The target is a DUF600 family protein from Brucella cytisi, and the binder is a minibinder of 74 residues.

Target sequence: MSENMEMLERIARAITDDINVSRIDWTELSIVFSFEDDGFCSGHFGYAYDGDGRPTPFTLNSMDAEISASNYREWLRQDDDRGMIKMLFQFNRQSRKVQAAFEYDNSSRWQVTPANIDVITDELRPDLDAG

Starting binder sequence: QEELLKKLLKAISPEVASLLAESVSLFAIEKKKDDDGDKYYIFYFYDKKRDEYFSYKAFEKDGKIFIEKRRLRQ

Here is the predicted structure of the unmutated complex.
């Protein structure tokens, strides 16, 4: 197993072990982490999707996933580059598939607003089925 | 942690519970940190009856819960 996959699995484990997440009926989830230039995770938000694709908003109780996400950001970063400012982390608990997307410039990427609430939960919905 | 989130929900719950009995839904939650590293939450609601979006910023300081309501632009 690659170092990259080990780091992604640490994030997934921190999320799935979180008490706030364990209380939700979900198959897939998305979390957007935000970072400052020094790698400090300044916040997050998430959606958990049930088998019918219905989203439930959530946040994490523990800091474990934010710490793991910051560690992953630092591992990816080159010496003098800024690093990502946001990460969309997606996970399917049945297939065990993980996907991460990175944003380096647009601080409003993936941000939920009144203007986009009708579509953003579909845009953030993972497509990580087994097959 | 989990206790802080529960305290914050209880603090806004009486006002929100009255609204939720009619037409208010929670559509997003953010957990954020300020420049000092102190945690706060933003709860985002839609009131279907009034066709309004609003949020609550909520945090705990010195054992007290502080809540700030803000009407969102559509």
């Amino acid at each position: 197993m690659s170092e990259n996959m080990e780091m992604l699995e640490r994030i997934a484990r921190a999320i799935t072990d979180d008490i706030n997440v364990s209380r939700i009926d979900w198959t897939e989830l998305s979390i957007v982490f935000s970072f400052e230039d020094d790698g400090f995770c300044s916040g997050h938000f998430g959606y958990a999707y049930d088998g019918d694709g219905r989203p439930t908003p959530f946040t994490l109780n523990s800091m474990d996933a934010e710490i793991s996400a910051s560690n992953y950001r630092e591992w990816l970063r080159q010496d003098d580059d800024r690093g990502m400012i946001k990460m969309l982390f997606q996970f399917n608990r049945q297939s065990r598939k993980v996907q991460a997307a990175f944003e380096y410039d647009n601080s409003s990427r993936w941000q939920v607003t009144p203007a986009n609430i009708d579509v953003i939960t579909d845009e953030l919905r993972p497509d990580l089925d087994a097959g | 942690q989990e206790e802080l989130l529960k305290k914050l929900l209880k603090a806004i719950s009486p006002e929100v519970a009255s609204l939720l009995a009619e037409s208010v839904s929670l559509f997003a939650i953010e957990k954020k940190k300020d420049d000092d590293g102190d945690k706060y939450y933003i709860f985002y609601f839609y009131d279907k009856k009034r066709d309004e979006y609003f949020s609550y910023k909520a945090f705990e300081k010195d054992g007290k819960i502080f809540i700030e309501k803000r009407r969102l632009r559509q």

All structures and binding outcomes described here are computed predictions, not experimental findings.

## Step 1: L5F, I29A, E30V and Q74R

Four replacements go into the starting binder together. L5, in helix 1, only grazes the target's N20 and T59, and Q74, in the C-terminal loop, just reaches P114 and A115. The other two sit in strand 1: I29 lies against the target's P57 and T59, while E30 rests on F45 and hydrogen-bonds to Q111. A colleague thinks this variant is predicted to bind more poorly than the starting design. Is that so?

Yes, the colleague is right, and the predicted drop is large. The model no longer settles on a trustworthy arrangement of the complex, so there are no new contacts to read. I29A and E30V both remove side-chain features that met the target, which may contribute, but the four changes cannot be separated. The starting design stays the best so far.

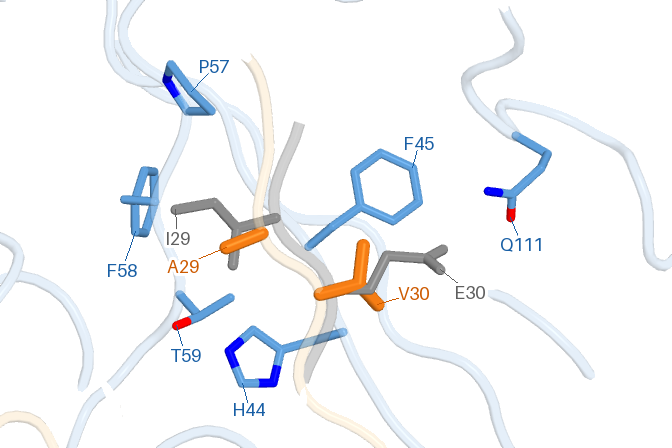
Binder replacements I29A and E30V, old side chains gray and new ones orange, laid onto the earlier pose near the target's H44, F45, P57, F58, T59 and Q111 in blue. Only one of the repeated predictions is pictured each time, with dashes for its possible hydrogen bonds; the text follows the consensus of the predictions, so the two can differ.

## Step 2: Q1Y, E2K, E30H and K31R

Q1, in the N-terminal loop, only brushes the target's N61. Its neighbor E2 forms a salt bridge with the target's R23 and a backbone hydrogen bond to N61. In strand 1, E30 has the contacts with F45 and Q111 already described. K31 pairs backbone to backbone with H44, lies against H44 and T59, and hydrogen-bonds through its side chain to the backbone of L60 and N61. Is this variant expected to keep, gain or lose binding?

It is likely to lose binding. Y1 now rests on T59, and R31 keeps all of K31's contacts while adding the backbone of S62 and a salt bridge with E66. Against that, H30 keeps F45 but not Q111, and K2 places a positive charge near the positive R23. That repulsion is a plausible cost, though the group is not untangled here. None of the four is kept.

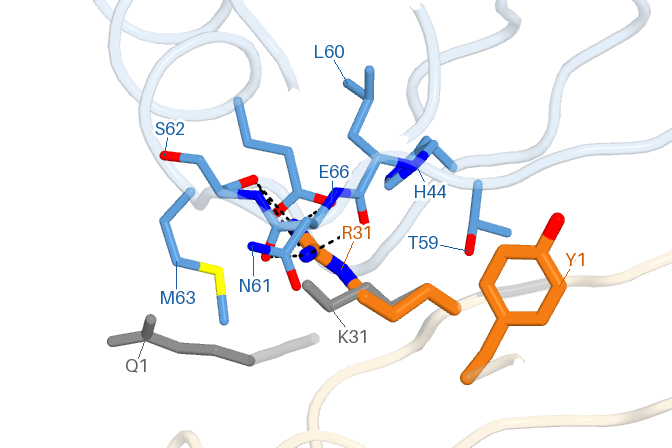
Binder replacements K31R and Q1Y, with the target's H44, T59, L60, N61, S62, M63 and E66.

## Step 3: E30H

Now E30H is tried alone on the best design so far, still the starting one. E30 sits mid-strand, resting on the target's F45 and hydrogen-bonded to Q111. Say we engineer this single replacement into the binder: is the prediction a gain, a loss, or no real change?

A loss, and a large one. Again the model finds no arrangement it can trust, so the contacts of H30 cannot be described. Because this replacement stands alone, the predicted loss belongs to it. Histidine differs from glutamate in both charge and shape, and either may matter, but the size of the fall remains unexplained. E30 stays.

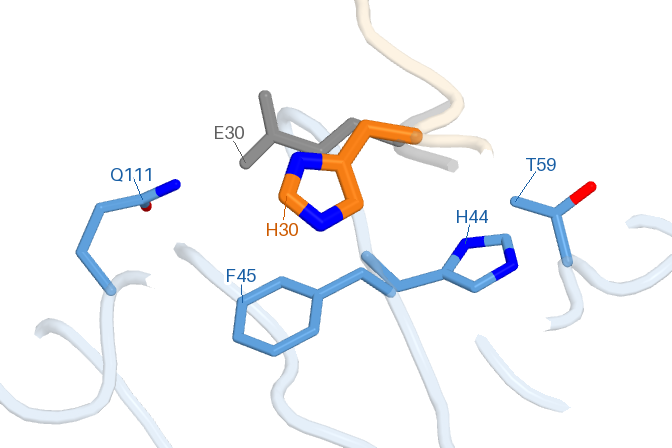
Binder replacement E30H, laid onto the earlier design's pose, with the target's H44, F45, T59 and Q111.

## Step 4: R73P

R73 lies in the C-terminal loop, where it makes only marginal contact with the target's P114. Does replacing it with proline compromise predicted binding?

No, predicted binding is intact, at about the same level. P73 meets P114 as lightly as R73 did. A residue with so little contact probably has little to lose, even when a positive charge disappears. With no advantage to show, the replacement is not carried forward.

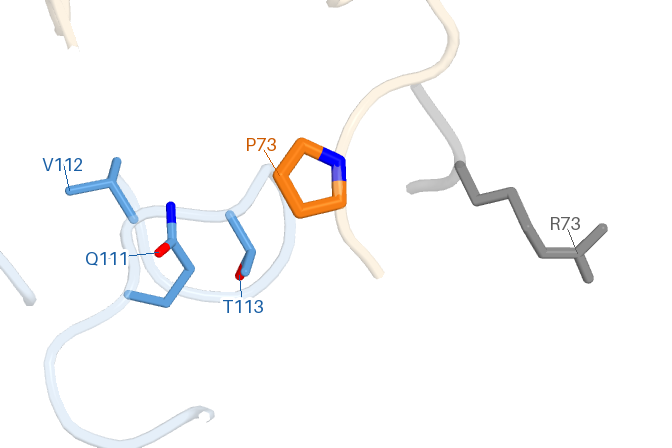
Binder replacement R73P, the old binder laid onto the new pose, with the target's Q111, V112 and T113.

## Step 5: Y41H

Y41 is in strand 2 of the binder and only skims the target's T59. A colleague expects histidine here to bind more poorly than the best design so far. Does the prediction agree?

No, the variant is predicted to bind more strongly. H41 now hydrogen-bonds to T59 and rests against it. A smaller polar ring probably suits this polar threonine better than the bulkier tyrosine did. Y41H is adopted, and the design carrying it becomes the best so far.

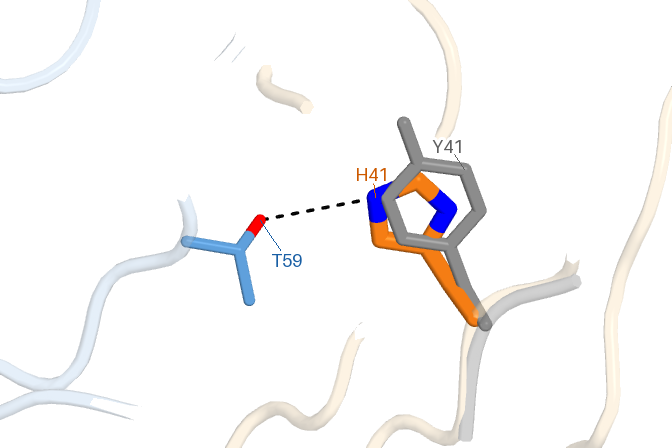
Binder replacement Y41H beside the target's T59.

## Step 6: F27V

F27, in strand 1, hydrogen-bonds through its backbone to the target's Y47, and its ring lies against V112 and I117. Valine is also hydrophobic, but smaller. Is the variant expected to keep, gain or lose binding?

It is likely to lose binding. The backbone bond to Y47 survives, as does the contact with I117, but V112 is no longer covered. The smaller side chain probably buries less greasy surface in this setting. F27 stays.

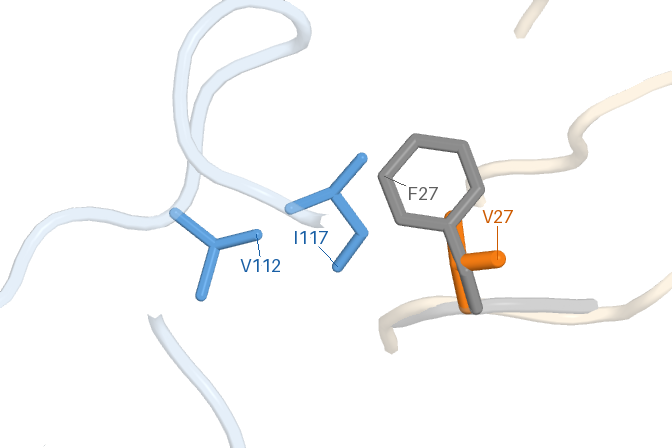
Binder replacement F27V, with the target's V112 and I117.

## Step 7: Q1M, K31L and D35K

In the best design so far, Q1 lies against the target's F58 and hydrogen-bonds to T59, at both its backbone and its side chain. K31 still pairs with H44, touches H44 and T59, and reaches the backbone of L60 and N61. D35, in the loop after strand 1, has no steady contact with the target. Say we engineer all three replacements in: gain, loss, or no real change in predicted binding?

A gain. M1 keeps only F58. L31 gives up the side-chain hydrogen bonds but keeps its strand pairing and adds M63 to H44 and T59. K35 forms a salt bridge with the target's E36. Elsewhere, the binder's K33 picks up M63 as K39 lets it go. Greasier contact at position 31 and opposite charges at 35 may both help, but no single change earns the credit. All three are carried forward.

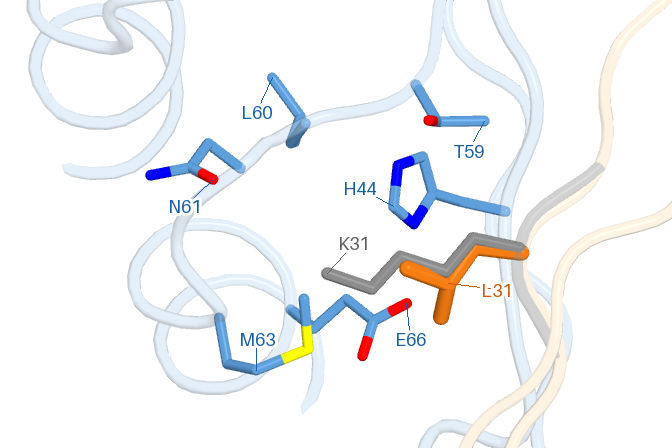
Binder replacement K31L, with the target's H44, T59, L60, N61, M63 and E66.

## Step 8: I29L, E30Q, K33L and L72V

Three of these positions are in strand 1. I29 covers the target's P57 and T59, and E30 touches F45 and bonds to Q111. K33 pairs with S42 through its backbone, lies against F40 and M63, hydrogen-bonds to the backbone of C41 and forms a salt bridge with E66. L72, in strand 4, rests on P114. Does the set compromise predicted binding?

Yes, binding is predicted to be compromised, and badly. L29 shifts from P57 to F58 while keeping T59, Q30 loses Q111, and V72 still meets P114. L33 keeps the pairing with S42 and the contact with F40, but loses E66, C41 and M63. An uncharged leucine cannot replace a salt bridge, which is one likely cost among four changes. The best design so far is unchanged.

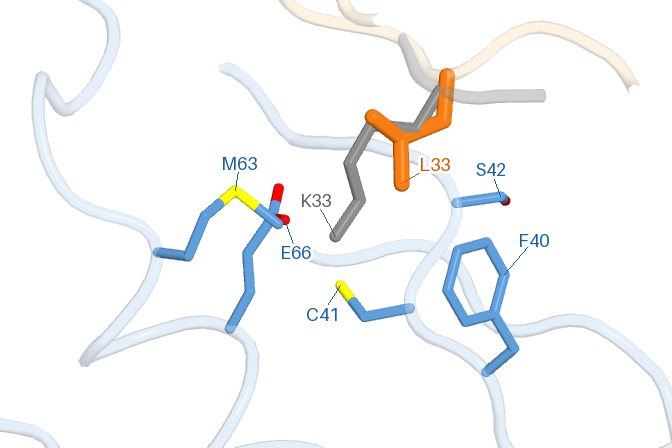
Binder replacement K33L, with the target's F40, C41, S42, M63 and E66.

## Step 9: L31F, D34E and Y53W

L31 pairs with the target's H44 and covers H44, T59 and M63. D34, at the end of strand 1, barely reaches F40. Y53, in strand 3, lies against P114 and I117. A colleague thinks this trio is predicted to bind more poorly than the best design so far. Is the colleague right?

Yes, the prediction is weaker binding. Yet F31 keeps every contact of L31 and adds E66, while E34 and W53 touch what their predecessors touched. The visible losses are elsewhere: the binder's A28 leaves V112, and K33 moves from M63 to S42. These shifts do not clearly explain the result. None of the three is kept.

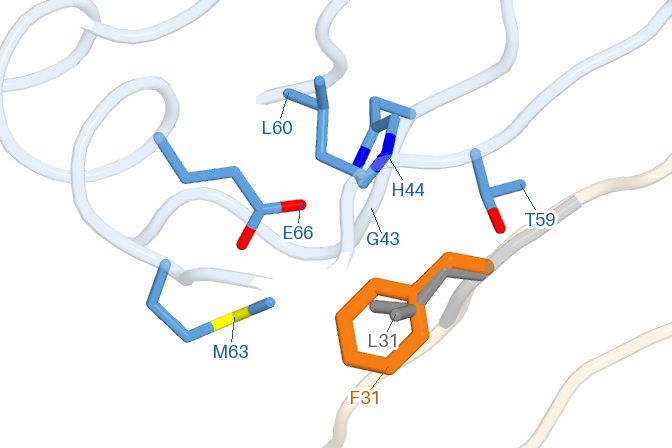
Binder replacement L31F, with the target's G43, H44, T59, L60, M63 and E66.

## Step 10: F27W

F27 still holds the target's Y47 through its backbone and rests on V112 and I117. This time the replacement is larger rather than smaller. Is the variant expected to keep, gain or lose binding?

It is likely to keep it, at about the same level. W27 retains all of those contacts and spreads onto T113 and P114, and the binder's Q74 also settles on P114. In exchange, A28 loses V112 and Y53 loses I117. The gains and losses may roughly cancel. F27 remains in the best design so far.

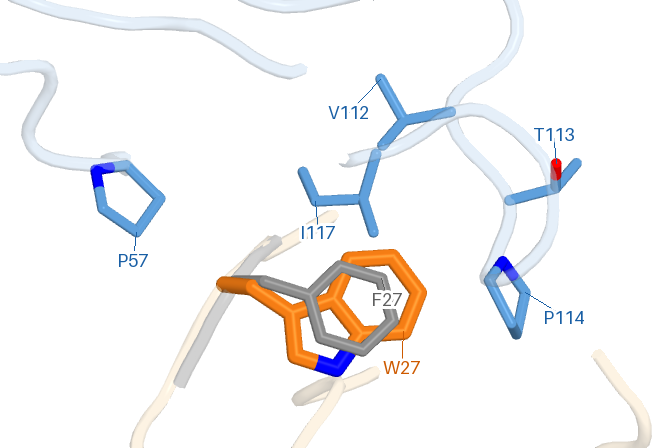
Binder replacement F27W, with the target's P57, V112, T113, P114 and I117.

## Step 11: I29L

Here I29L, last seen within a group, is tested by itself. I29 lies against the target's P57 and T59. Say we make only this swap: gain, loss, or no real change in predicted binding?

No real change. L29 trades P57 for F58 and keeps T59, while Q74 gains P114. Isoleucine and leucine are equally greasy and alike in size, so a near tie is unsurprising. It also suggests that the large predicted loss in step 8 came mainly from its other replacements, alone or in combination. I29 is retained.

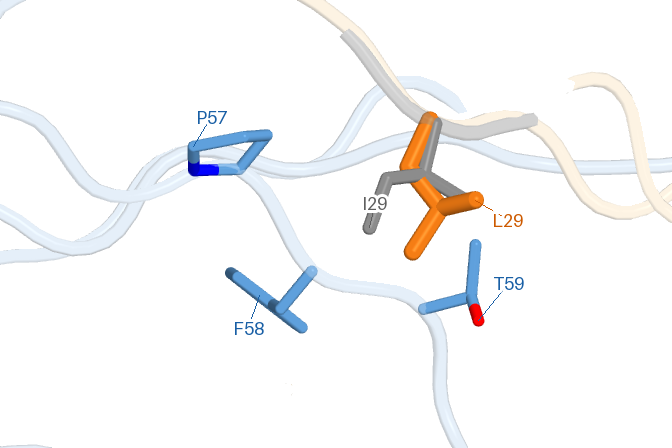
Binder replacement I29L, with the target's P57, F58 and T59.

## Step 12: F27T, L31I and H41Y

F27 meets V112 and I117 of the target, besides its backbone bond to Y47. L31 pairs with H44 and covers H44, T59 and M63. H41 hydrogen-bonds to T59 and rests on it; the third replacement would restore the original tyrosine. Does this set compromise predicted binding?

Yes, predicted binding is weaker. T27 keeps Y47 and I117 but not V112, I31 loses M63, and Y41 again only skims T59. Elsewhere, K33 loses M63 and Y53 loses P114. Less hydrophobic cover and a missing hydrogen bond are both plausible causes, but their shares are unknown. The best design so far stands.

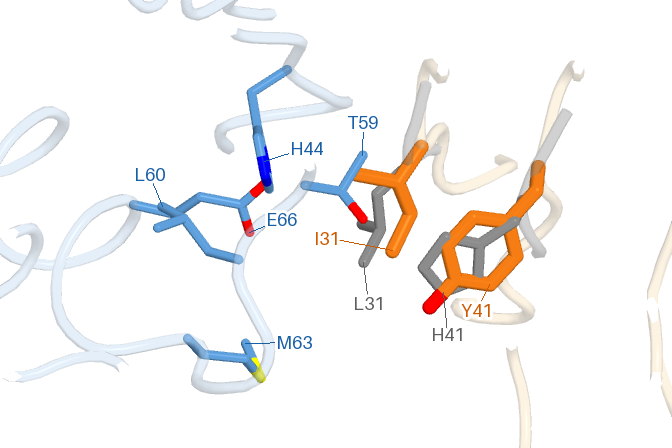
Binder replacements L31I and H41Y, with the target's H44, T59, L60, M63 and E66.

## Step 13: K33R

K33 pairs with the target's S42 along the strand, lies against F40 and M63, hydrogen-bonds to the backbone of C41 and forms a salt bridge with E66. Arginine keeps the positive charge. A colleague believes the variant is predicted to bind more poorly than the best design so far. Does it?

No, it is predicted to bind more strongly. R33 keeps the pairing, the salt bridge and both hydrophobic contacts, but drops the bond to C41. Elsewhere, L31 loses M63 and Y53 loses I117. The retained charge fits the acidic E66, but the contacts alone do not explain why arginine beats lysine. K33R is adopted into the new best design so far.

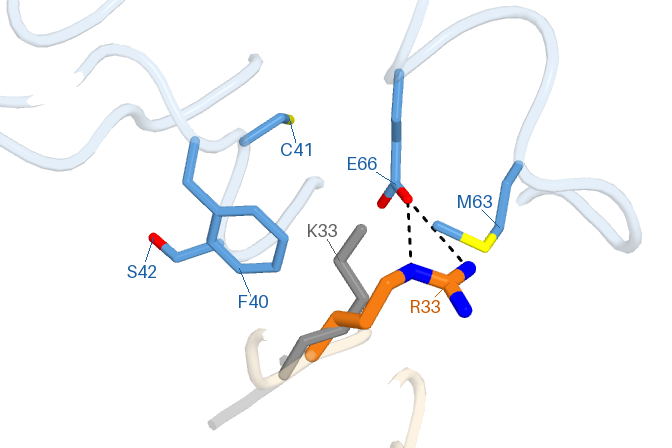
Binder replacement K33R, with the target's F40, C41, S42, M63 and E66.

## Step 14: L26P, F27W, E30Y and R33L

All four positions are in strand 1. L26 rests on the target's P57, F27 on V112 and I117, and E30 on F45. F27 also has its backbone bond to Y47. R33 touches F40 and M63, pairs with S42 and forms the salt bridge with E66. Is this variant expected to keep, gain or lose binding?

It is likely to lose binding. P26 hardly meets P57. W27 adds T113 and P114, and Y30 keeps F45 while bonding to the backbone of V112. L33 loses M63 and E66, though it gains S42 as a side-chain contact, and the binder's K35 loses D38 and F40. The missing charge pair at E66 is again a likely cost, but the group leaves its share open. Nothing is carried forward.

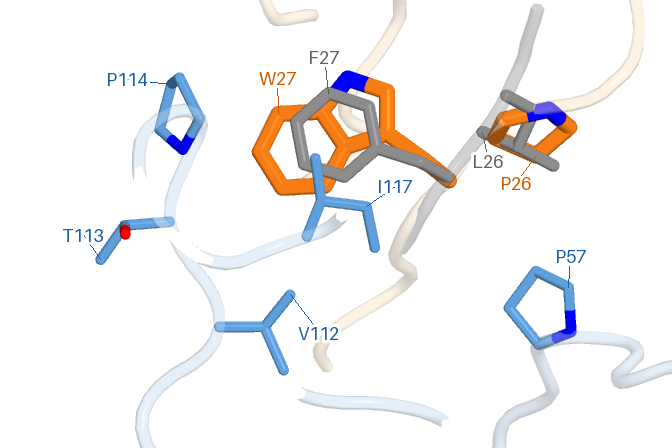
Binder replacements F27W and L26P, with the target's P57, V112, T113, P114 and I117.

## Step 15: D34E, Y53R and L72V

D34 only just reaches the target's F40. Y53 and L72, on strands 3 and 4, both lie against P114. Say we engineer these three replacements in: gain, loss, or no real change in predicted binding?

A loss. Even so, R53 keeps P114 and adds a hydrogen bond to its backbone, V72 still touches P114, and E34 is as marginal as D34 was. K35 even gains a salt bridge with the target's E36. The contacts give no reason for the result, a reminder that an added hydrogen bond does not guarantee a better prediction. The best design so far is unchanged.

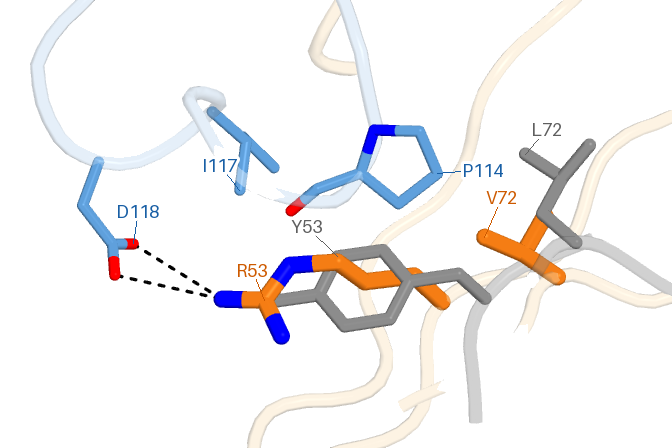
Binder replacements Y53R and L72V, with the target's P114, I117 and D118.

## Step 16: R33D

R33 pairs with the target's S42, lies against F40 and M63, and forms a salt bridge with E66. Aspartate reverses its charge. Does this single replacement compromise predicted binding?

Yes, binding is predicted to be weaker. D33 keeps the strand pairing and touches F40 and S42, but it loses M63 and now sits near E66 with the same negative charge. Repulsion in place of attraction is the likely reason. A new salt bridge between K35 and the target's E36 does not make up for it, and M1 loses a backbone hydrogen bond to N20. R33 stays.

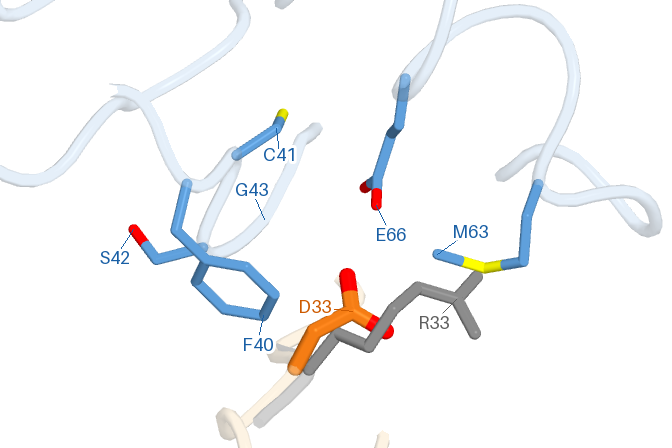
Binder replacement R33D, with the target's F40, C41, S42, G43, M63 and E66.

## Step 17: E3T, L5M, F27V and Y53M

E3, in the N-terminal loop, and L5, in helix 1, have no steady contact with the target. F27 has its backbone bond to Y47 and rests on V112 and I117, while Y53 lies on P114. A colleague thinks the four together are predicted to bind more poorly than the best design so far. Is that right?

No, they are predicted to bind more strongly. T3 hydrogen-bonds to N20 and touches N20 and N61, M5 covers N20, F58 and T59, and M53 meets T113 and P114. V27 again gives up V112. M1 moves its backbone bond from N20 to R23, Y46 gains I117, and L72 loses P114. New contact near the N-terminus may outweigh the loss at 27, where valine alone did worse in an earlier background, but the group cannot settle it. All four are carried forward.

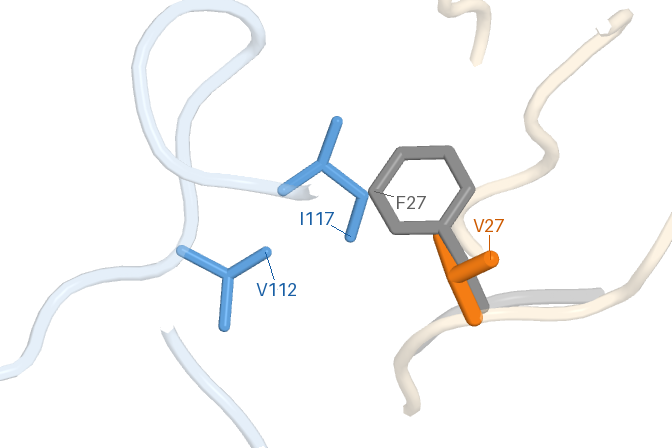
Binder replacement F27V, with the target's V112 and I117.

## Step 18: I42V

I42, in strand 2, has no steady contact with the target. Is this variant expected to keep, gain or lose binding?

It is likely to keep it, at about the same level. V42 does not touch the target either. Around it, R33 gains a hydrogen bond to the backbone of C41 but loses M63, and K35 loses D38 and F40. One small hydrophobic residue replacing another, away from the target, is a mild change. I42 is kept.

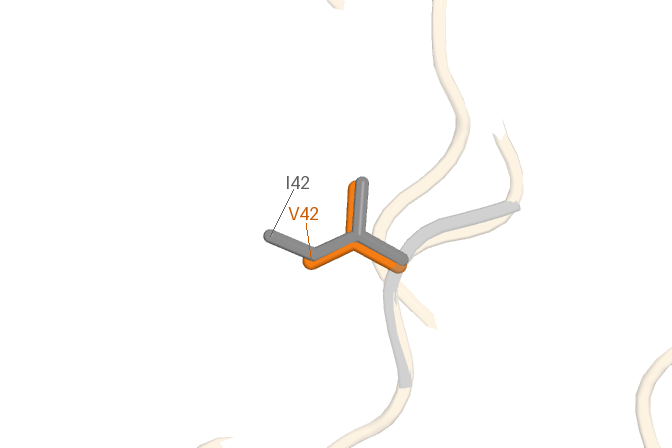
Binder replacement I42V, with no target residue close enough to be drawn.

## The final design and what this target wants

The overall best is the design from step 17. It carries Q1M, E3T, L5M, F27V, K31L, K33R, D35K, Y41H and Y53M, and is predicted to bind far better than the starting design, with a confidently modelled interface.

Final binder sequence: METLMKKLLKAISPEVASLLAESVSLVAIELKRDKDGDKYHIFYFYDKKRDEMFSYKAFEKDGKIFIEKRRLRQ

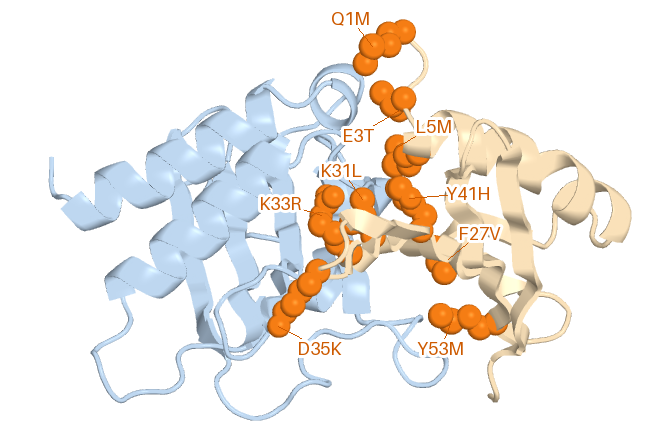
The whole final complex, target pale blue and binder pale orange, with the side chains that differ from the start as orange spheres.

The predictions favor a binder whose strand 1 runs along the target's H44 and S42, with side chains chosen position by position. Position 33 wants a positive charge facing E66: arginine improves on lysine, aspartate alone weakens binding, and leucine appears only in losing groups. Position 30 is best left as glutamate against F45. Histidine alone is severely damaging there, and valine, glutamine and tyrosine occur only in groups that lose.

The hydrophobic positions are more forgiving, within limits. At 29, isoleucine and leucine are nearly equal. At 27, phenylalanine and tryptophan are nearly equal too, while valine loses alone yet belongs to the winning group, so its value seems to depend on its surroundings. Leucine at 31 arrived in a favorable group, whereas phenylalanine, isoleucine and arginine there appear only in losing ones. Leucine at 26 covers P57, and the one trial of proline there was in a losing group.

At position 41, histidine is favored for its contact with T59. Lysine at 35 suits the acidic E36 and D38, while M1, T3, M5 and M53 add contacts around the edges, but these all came in groups and their separate worth is unproven. Positions 42 and 73 tolerate the changes tried.

What to avoid is clearest for charge: a negative side chain near E66 is predicted to hurt, and a positive one near R23 is suspect. Beyond that, counting contacts is not enough, since some variants that kept or gained them were still predicted to bind less well.